# Design review: a minibinder against a Sphingobium glycosyltransferase 28 domain protein

The target was a glycosyltransferase 28 domain protein from Sphingobium, possibly a single domain of a longer chain. Its site combined a C-terminal helix bearing hydrophobic and basic side chains with a neighbouring surface of loops and helices.

Target sequence: MILVTVGTQLPFDRLIRAMDALAPSLGQPVFAQVGKGKFRPRNMEWQATLEASEFDRLLNRASLIVSHAGTGTILLAQNMRKPLVIMARRSSLGEHRNDHQVATAKQMAGRPGVHVAETVDDLAPAIAIASREEVEAAIPSQREQLKAAIREFVG

Starting binder, 64 residues: MTYKEEFEELLEKEDDPAEIVGIAFAYMKVEGIPFTEDEIYDLAPPNEDPLELVEEYVEIFKSR

Predicted structure:
């Protein structure tokens, strides 16, 4: 199954609408964590929020993750060795206060298993490539990477 | 001990991602370093809301 997540606290209806439109053609079940989004999917299973144990079960079952370009989500997917397609929130579209996710996507694009969809039209091709992939993580632990990102962010 | 020294100590020994985010933003709050909630949510695990942990760690920093 494909797991779509946008986190718990910010809407990302641009991604959710796009994934809902694609879901019938993807050849496997799609489940979406829509967070604070207002769009209600018609072609895929969804919930606004998930308890930690339920999220972990879905994450373990997932063959592929599609998500916003949040550092926490990217590091989790890499720790789980899951192929990942990310789309950055954009401040020009009112999706985030700044373009930090765009910078994050650029930094992460070179990592094993990480694929960037810059537009909604990029999602299907990126998913097709990622779906054929077996990911091997040859990187520091999620915890050490998160600590490094935090030290850089804090200054 | 400064808040920075305590931050580094807490961060060094913590392994839980939600706790790590809580420590970081609590430190920024007690130091008066500006941030937004959007930035907390970007760093947090996708199914976690660390805002309560931020407040818990603020009390730890202030208690010294």
């Amino acid at each position: 199954m494909i797991l779509v997540t946008v986190g718990t606290q910010l809407p990302f209806d641009r991604l959710i609408r796009a994934m809902d439109a694609l879901a019938p053609s993807l050849g496997q079940p799609v489940f979406a964590q829509v967070g604070k989004g207002k769009f209600r999917p018609r072609n895929m299973e969804w919930q606004a929020t998930l308890e930690a144990s339920e999220f972990d079960r879905l994450l373990n079952r997932a063959s592929l993750i599609v998500s916003h370009a949040g550092t926490g989500t990217i590091l989790l997917a890499q720790n789980m060795r899951k192929p990942l397609v990310i789309m950055a929130r954009r401040s020009s579209l009112g999706e985030h206060r700044n373009d930090h996710q765009v910078a994050t996507a650029k930094q992460m694009a070179g990592r094993p298993g990480v694929h960037v969809a810059e537009t909604v039209d990029d999602l299907a091709p990126a998913i097709a490539i990622a779906s054929r992939e077996e990911v091997e993580a040859a990187i520091p632990s999620q915890r050490e990477q998160l600590k490094a990102a935090i030290r850089e962010f804090v200054g | 001990m400064t808040y920075k020294e305590e931050f580094e100590e807490l961060l060094e020994k913590e392994d839980d991602p939600a706790e790590i985010v809580g420590i970081a933003f609590a430190y920024m709050k007690v130091e008066g370093i500006p941030f937004t909630e959007d930035e907390i949510y970007d760093l947090a695990p996708p199914n976690e809301d660390p805002l309560e942990l931020v407040e818990e760690y603020v009390e730890i920093f202030k208690s010294r």

Every structure and binding effect described here was computed by modelling the complex, and none was measured. Each variant was made from and compared with the reference, meaning the best design up to that point.

## 1. D38Q

The predicted effect of D38Q was negative. In the binder's third helix, Asp38 had rested against target Leu10, His96 and Arg97 and hydrogen-bonded to the Arg97 backbone. The variant could not be placed reliably, so a preference for a short, acidic side chain was only an inference.

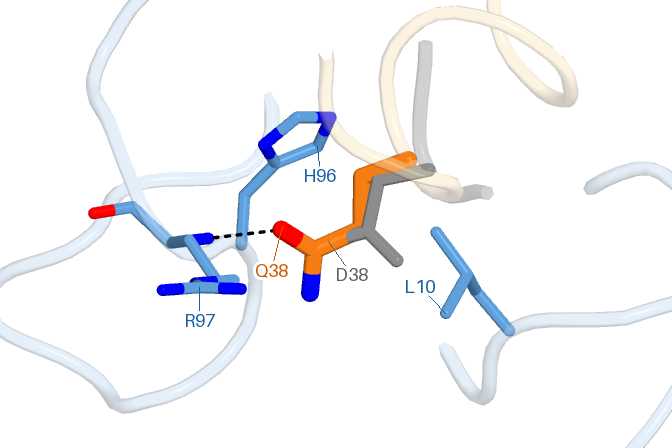
D38Q beside target Leu10, His96 and Arg97, with the old side chain gray, the new one orange and target residues blue. Only one of the repeated predictions is pictured each time, with dashes for its possible hydrogen bonds; a bond that most other predictions lack is treated as absent in the text.

## 2. L11I/I20V

L11I/I20V was expected to reduce affinity. Leu11, in the binder's first helix, had met target Lys147 and Arg151, while Ile20, in the second, had met target Leu146 and Lys147. Altered branching or shorter reach may have spoiled this fit, but no dependable complex emerged and neither mutation was tested alone.

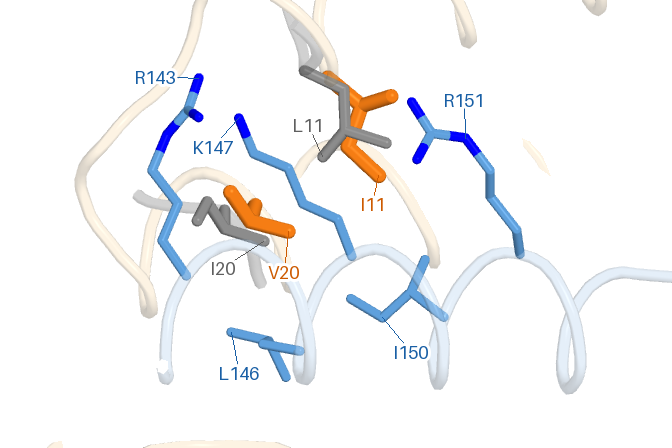
L11I/I20V near target Leu146, Lys147 and Arg151.

## 3. L43F

L43F brought a large predicted gain and became the reference. In the binder's third helix, Leu43 had contacted only target Thr71. Phenylalanine kept that contact and reached target His100, Ala149, Ile150 and Phe153, probably filling a largely hydrophobic pocket that leucine had left partly empty. Binder Glu39 also gained contact with target His100, while binder Phe7 lost target Ile150.

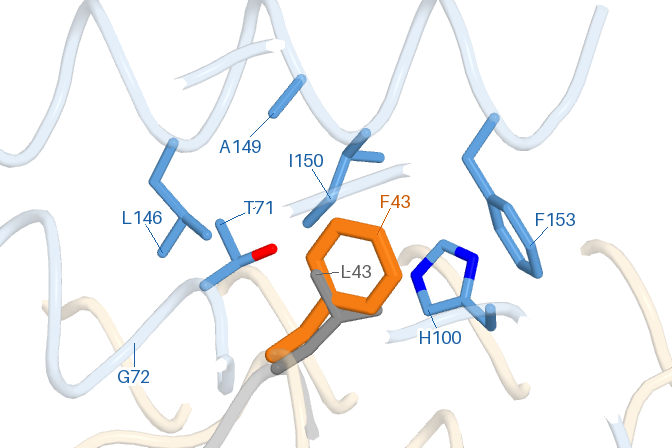
L43F among target Thr71, His100, Ala149, Ile150 and Phe153.

## 4. F43K

With F43K, the modelled interface deteriorated sharply. The mutation removed the ring linking target Thr71 and His100 to the C-terminal helix, and the binder's placement became uncertain. Burying a charge among nonpolar side chains was the likely cost, and Phe43 stayed.

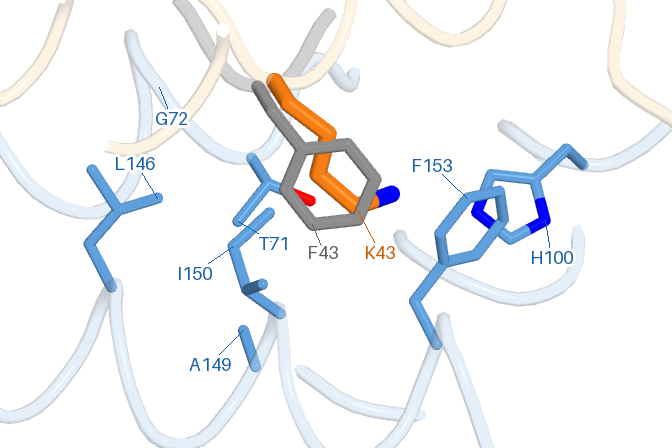
F43K with target Thr71, His100, Ile150 and Phe153.

## 5. N47I

N47I was predicted to strengthen binding and was carried forward. In the reference, binder loop residue Asn47 had touched target Phe55 and hydrogen-bonded to target Gln33 and the Leu50 backbone. Isoleucine gave up those bonds and lay against target Ala52 and Phe55. Covering this nonpolar patch apparently outweighed polar bonds for which water could compete, as well as binder Phe7's lost contact with target Val154.

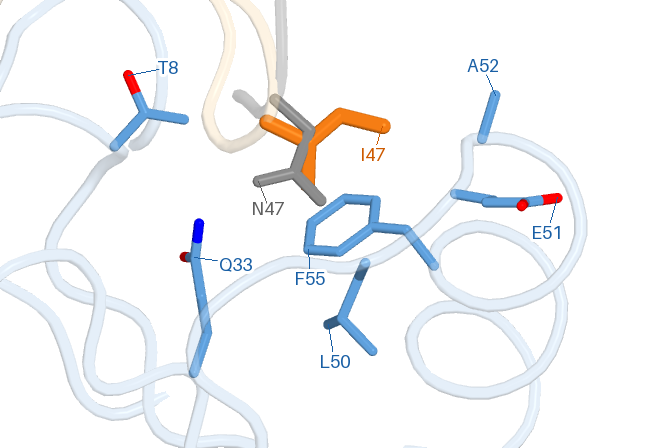
N47I near target Gln33, Leu50, Ala52 and Phe55.

## 6. P17L

P17L produced a large predicted loss. Pro17, in the binder's second helix, had only grazed target Gln142 and Leu146, whereas leucine pressed against both and against Arg143. The added contacts did not explain the loss. Proline may have helped shape the start of the helix.

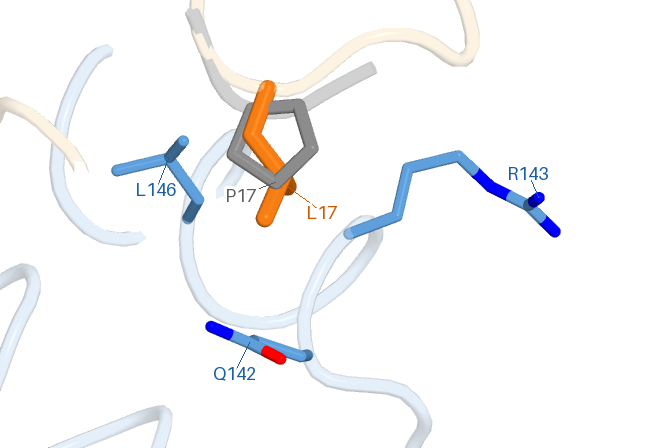
P17L facing target Gln142, Arg143 and Leu146.

## 7. T36D/L51K

The predicted effect of T36D/L51K was neutral, and the reference stood. In a binder loop, Asp36 preserved threonine's contact with target Arg97 and added a hydrogen bond to target Asn98. Position 51, in the binder's fourth helix, made no lasting target contact as either residue. The extra bond thus came with no net benefit for the pair.

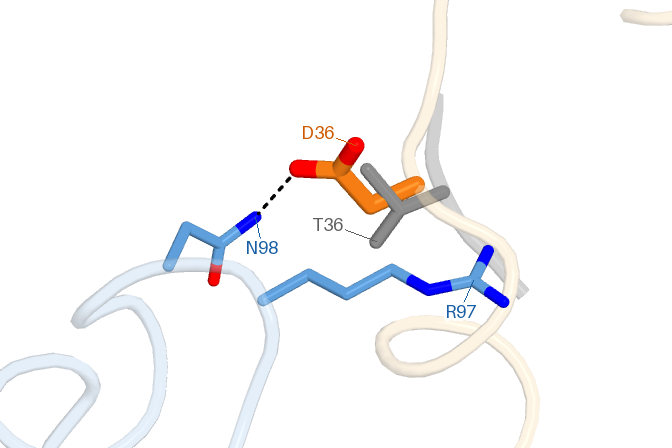
T36D next to target Arg97 and Asn98.

## 8. E12D/Y41W

The modelled interface improved with E12D/Y41W, and both mutations were kept. In the binder's first helix, Asp12 retained the backbone hydrogen bond to target Lys147 and formed a salt bridge with target Arg151, which Glu12 had made in the starting design but not in the reference. In the third helix, Trp41 covered target Gln9 and Leu10 as tyrosine had. Binder Ile20 also reached target Arg143. Either the charge pairing or the broader ring could have been responsible.

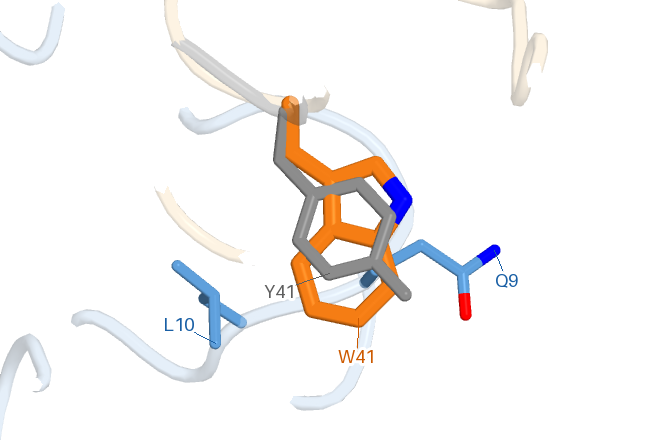
Y41W against target Gln9 and Leu10.

## 9. A24G

A24G was expected to enhance affinity and joined the reference. Ala24, in the binder's second helix, had sat against target Ile150, whereas glycine only brushed Ile150 and Val154. Meanwhile, binder Phe7 gained contacts with target Ile150, Arg151 and Val154. Glycine usually destabilizes helices, but removing the methyl group may have let this ring settle onto the target.

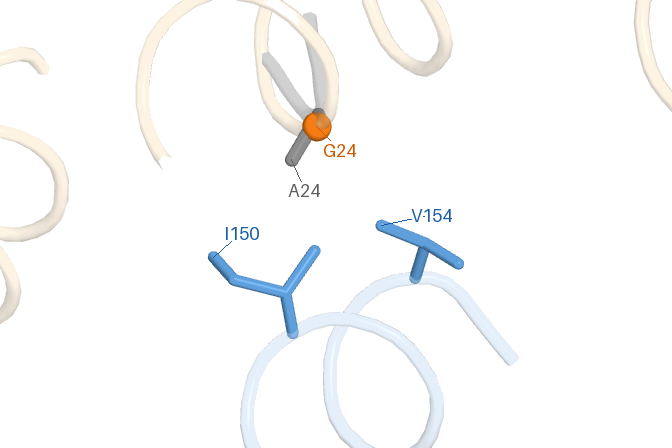
A24G opposite target Ile150 and Val154.

## 10. G24V

G24V was predicted to weaken binding greatly. Valine restored direct packing against target Ile150, but binder Phe7 lost target Ile150 and Arg151. The order of glycine, then alanine, then valine suggested that bulk here obstructed more useful packing nearby.

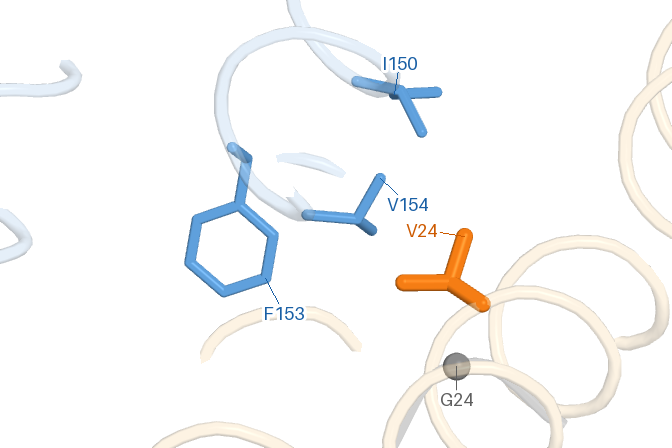
G24V near target Ile150, Phe153 and Val154.

## 11. I47N

The reversion I47N gave a predicted loss. Asparagine still touched target Phe55 but lost Ala52, and its earlier hydrogen bonds did not reappear. This supported keeping a hydrophobic side chain in this binder loop.

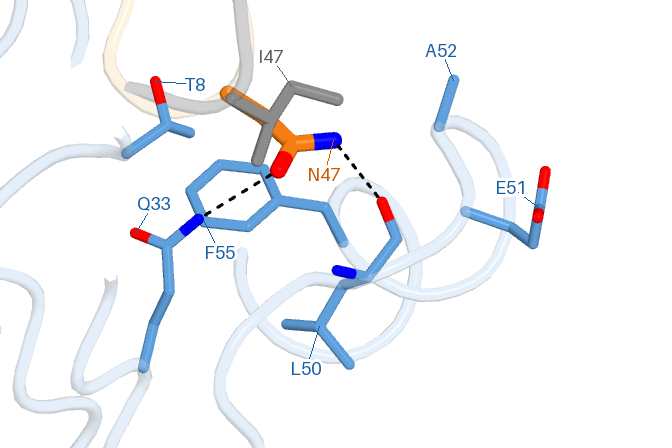
I47N with target Gln33, Leu50, Ala52 and Phe55.

## 12. E8M

E8M had a negative predicted effect. Glu8, in the binder's first helix, had formed a salt bridge with target Arg151, while uncharged methionine found no stable partner. Binder Phe7 also lost that arginine, hinting that the salt bridge had helped position it.

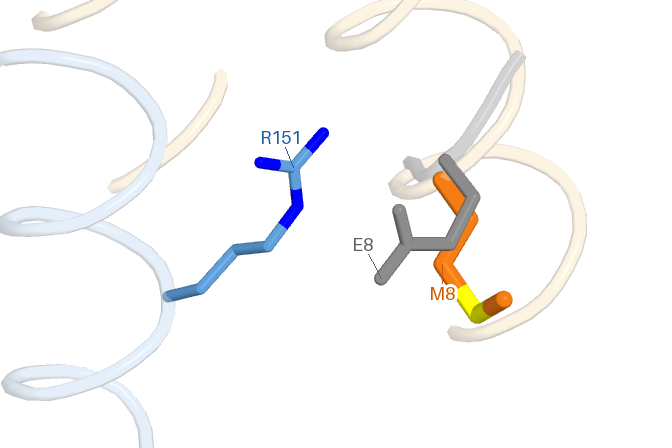
E8M beside target Arg151.

## 13. F25L/I33V

F25L/I33V was expected to reduce affinity substantially. Phe25, in the binder's second helix, had leaned on target Phe153, and binder loop residue Ile33 had skimmed target Val154. Neither smaller replacement held a target contact, although binder Phe35 now met Phe153. Losing the Phe25 ring was a plausible cause, but the mutations were not separated.

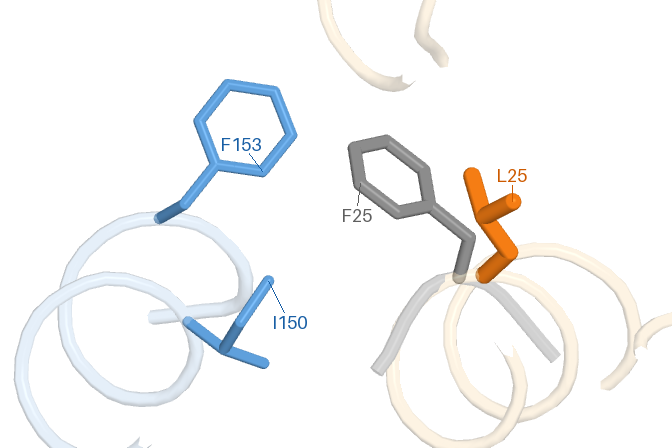
F25L near target Ile150 and Phe153.

## 14. D38Q

Retried on the current reference, D38Q was again predicted to weaken binding. Glutamine kept the contacts with target Leu10, His96 and Arg97, including the backbone hydrogen bond, but lacked the salt bridge that Asp38 now made with Arg97. Binder Thr36 also lost its hold on that arginine. This pointed to the value of the negative charge.

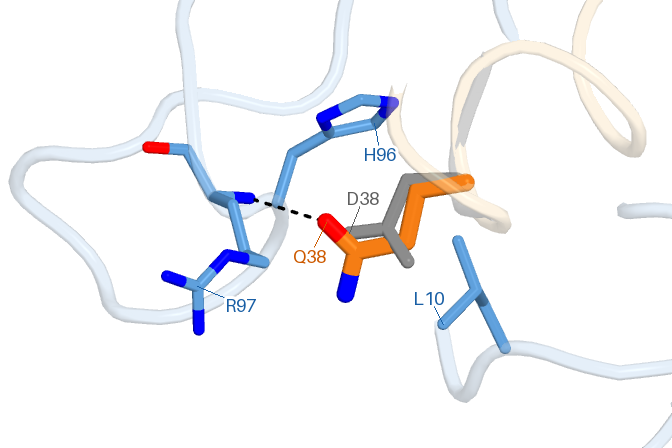
D38Q with target Leu10, His96 and Arg97.

## 15. E48R

E48R left predicted affinity essentially unchanged and was not adopted. Both side chains at this binder loop position made only glancing contact with target Thr8, which probably explained why charge reversal was tolerated.

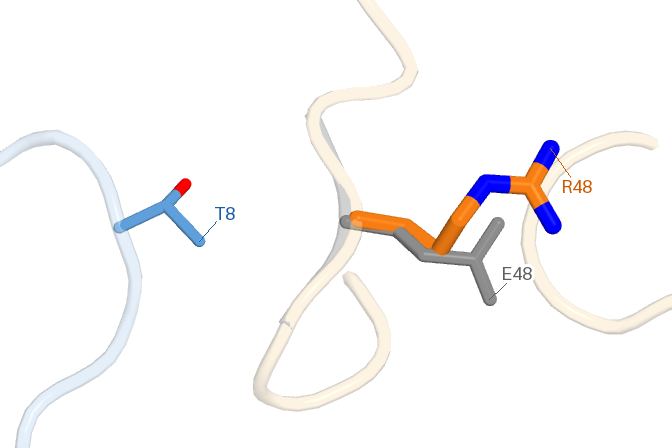
E48R near target Thr8.

## 16. E37D/D38Y

With E37D/D38Y, the modelled interface deteriorated. In the binder's third helix, position 37 lost a faint contact with target Arg97. Tyr38 still lay against target Leu10, His96 and Arg97 but made neither the salt bridge nor the backbone hydrogen bond. Binder Pro46 also lost its bond to target Gln33. The result fitted a preference for Asp38, though E37D may have contributed.

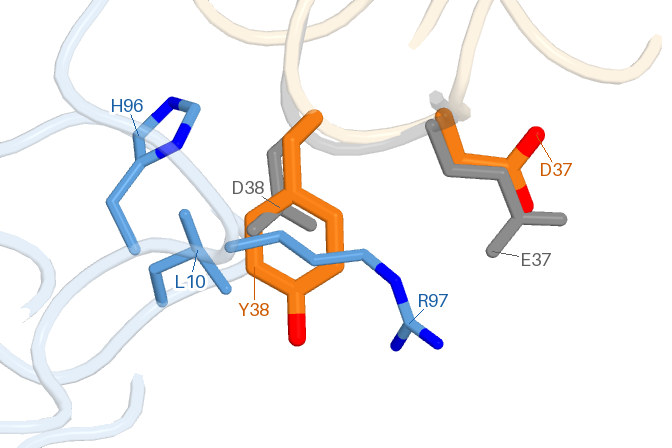
E37D/D38Y beside target Leu10, His96 and Arg97.

## 17. E8K

E8K resulted in a predicted loss. As with methionine, the salt bridge to target Arg151 disappeared, along with binder Phe7's contact there. Lysine may have added repulsion, but the missing carboxylate could account for both variants.

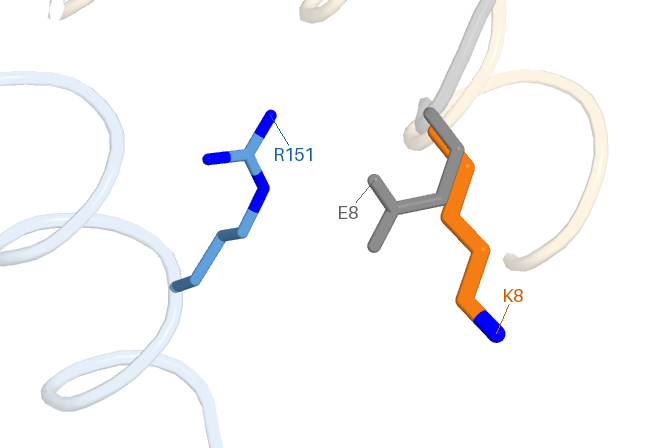
E8K next to target Arg151.

## The final design and what the target favored

The best design was variant 9, carrying E12D/A24G/Y41W/L43F/N47I. Its interface was modelled with confidence and represented a large predicted gain over the start.

Final sequence: MTYKEEFEELLDKEDDPAEIVGIGFAYMKVEGIPFTEDEIWDFAPPIEDPLELVEEYVEIFKSR

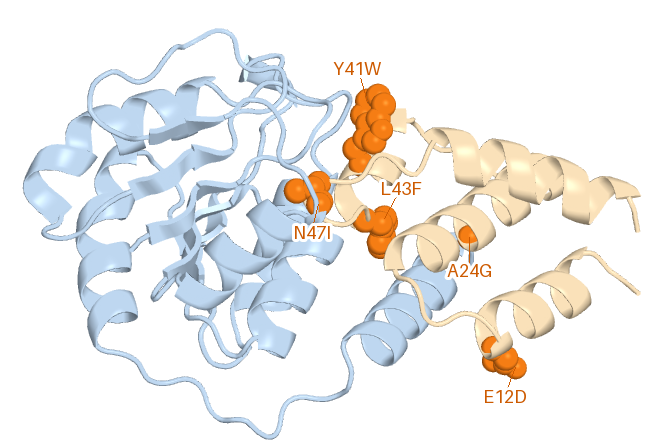
The final complex, with the target pale blue, the binder pale orange and side chains that differ from the start as orange spheres.

The predictions favored a hydrophobic centre, above all binder Phe43 in the pocket lined by target Thr71, His100, Ala149, Ile150 and Phe153. They also preferred nonpolar Ile47 against target Ala52 and Phe55, and glycine at binder position 24, apparently to make room for Phe7. Support for binder Phe25, Trp41 and Asp12 came only from paired mutations.

Around that centre, they favored acidic binder residues facing target arginines, especially Glu8 at Arg151 and Asp38 at Arg97. Binder Asp42 hydrogen-bonded to target Thr71, Gly72, His96, His100 and Gln101, and binder Pro46 rested on target Phe55, Thr73 and Leu76, but neither was varied.

On the binder, the predictions argued against lysine at 43, bulk at 24, leucine in place of Pro17, the L11I/I20V pair and removal of the acids at 8 or 38. Added contact alone was an unreliable guide, since Leu17 and Val24 each touched the target more yet gave large predicted losses.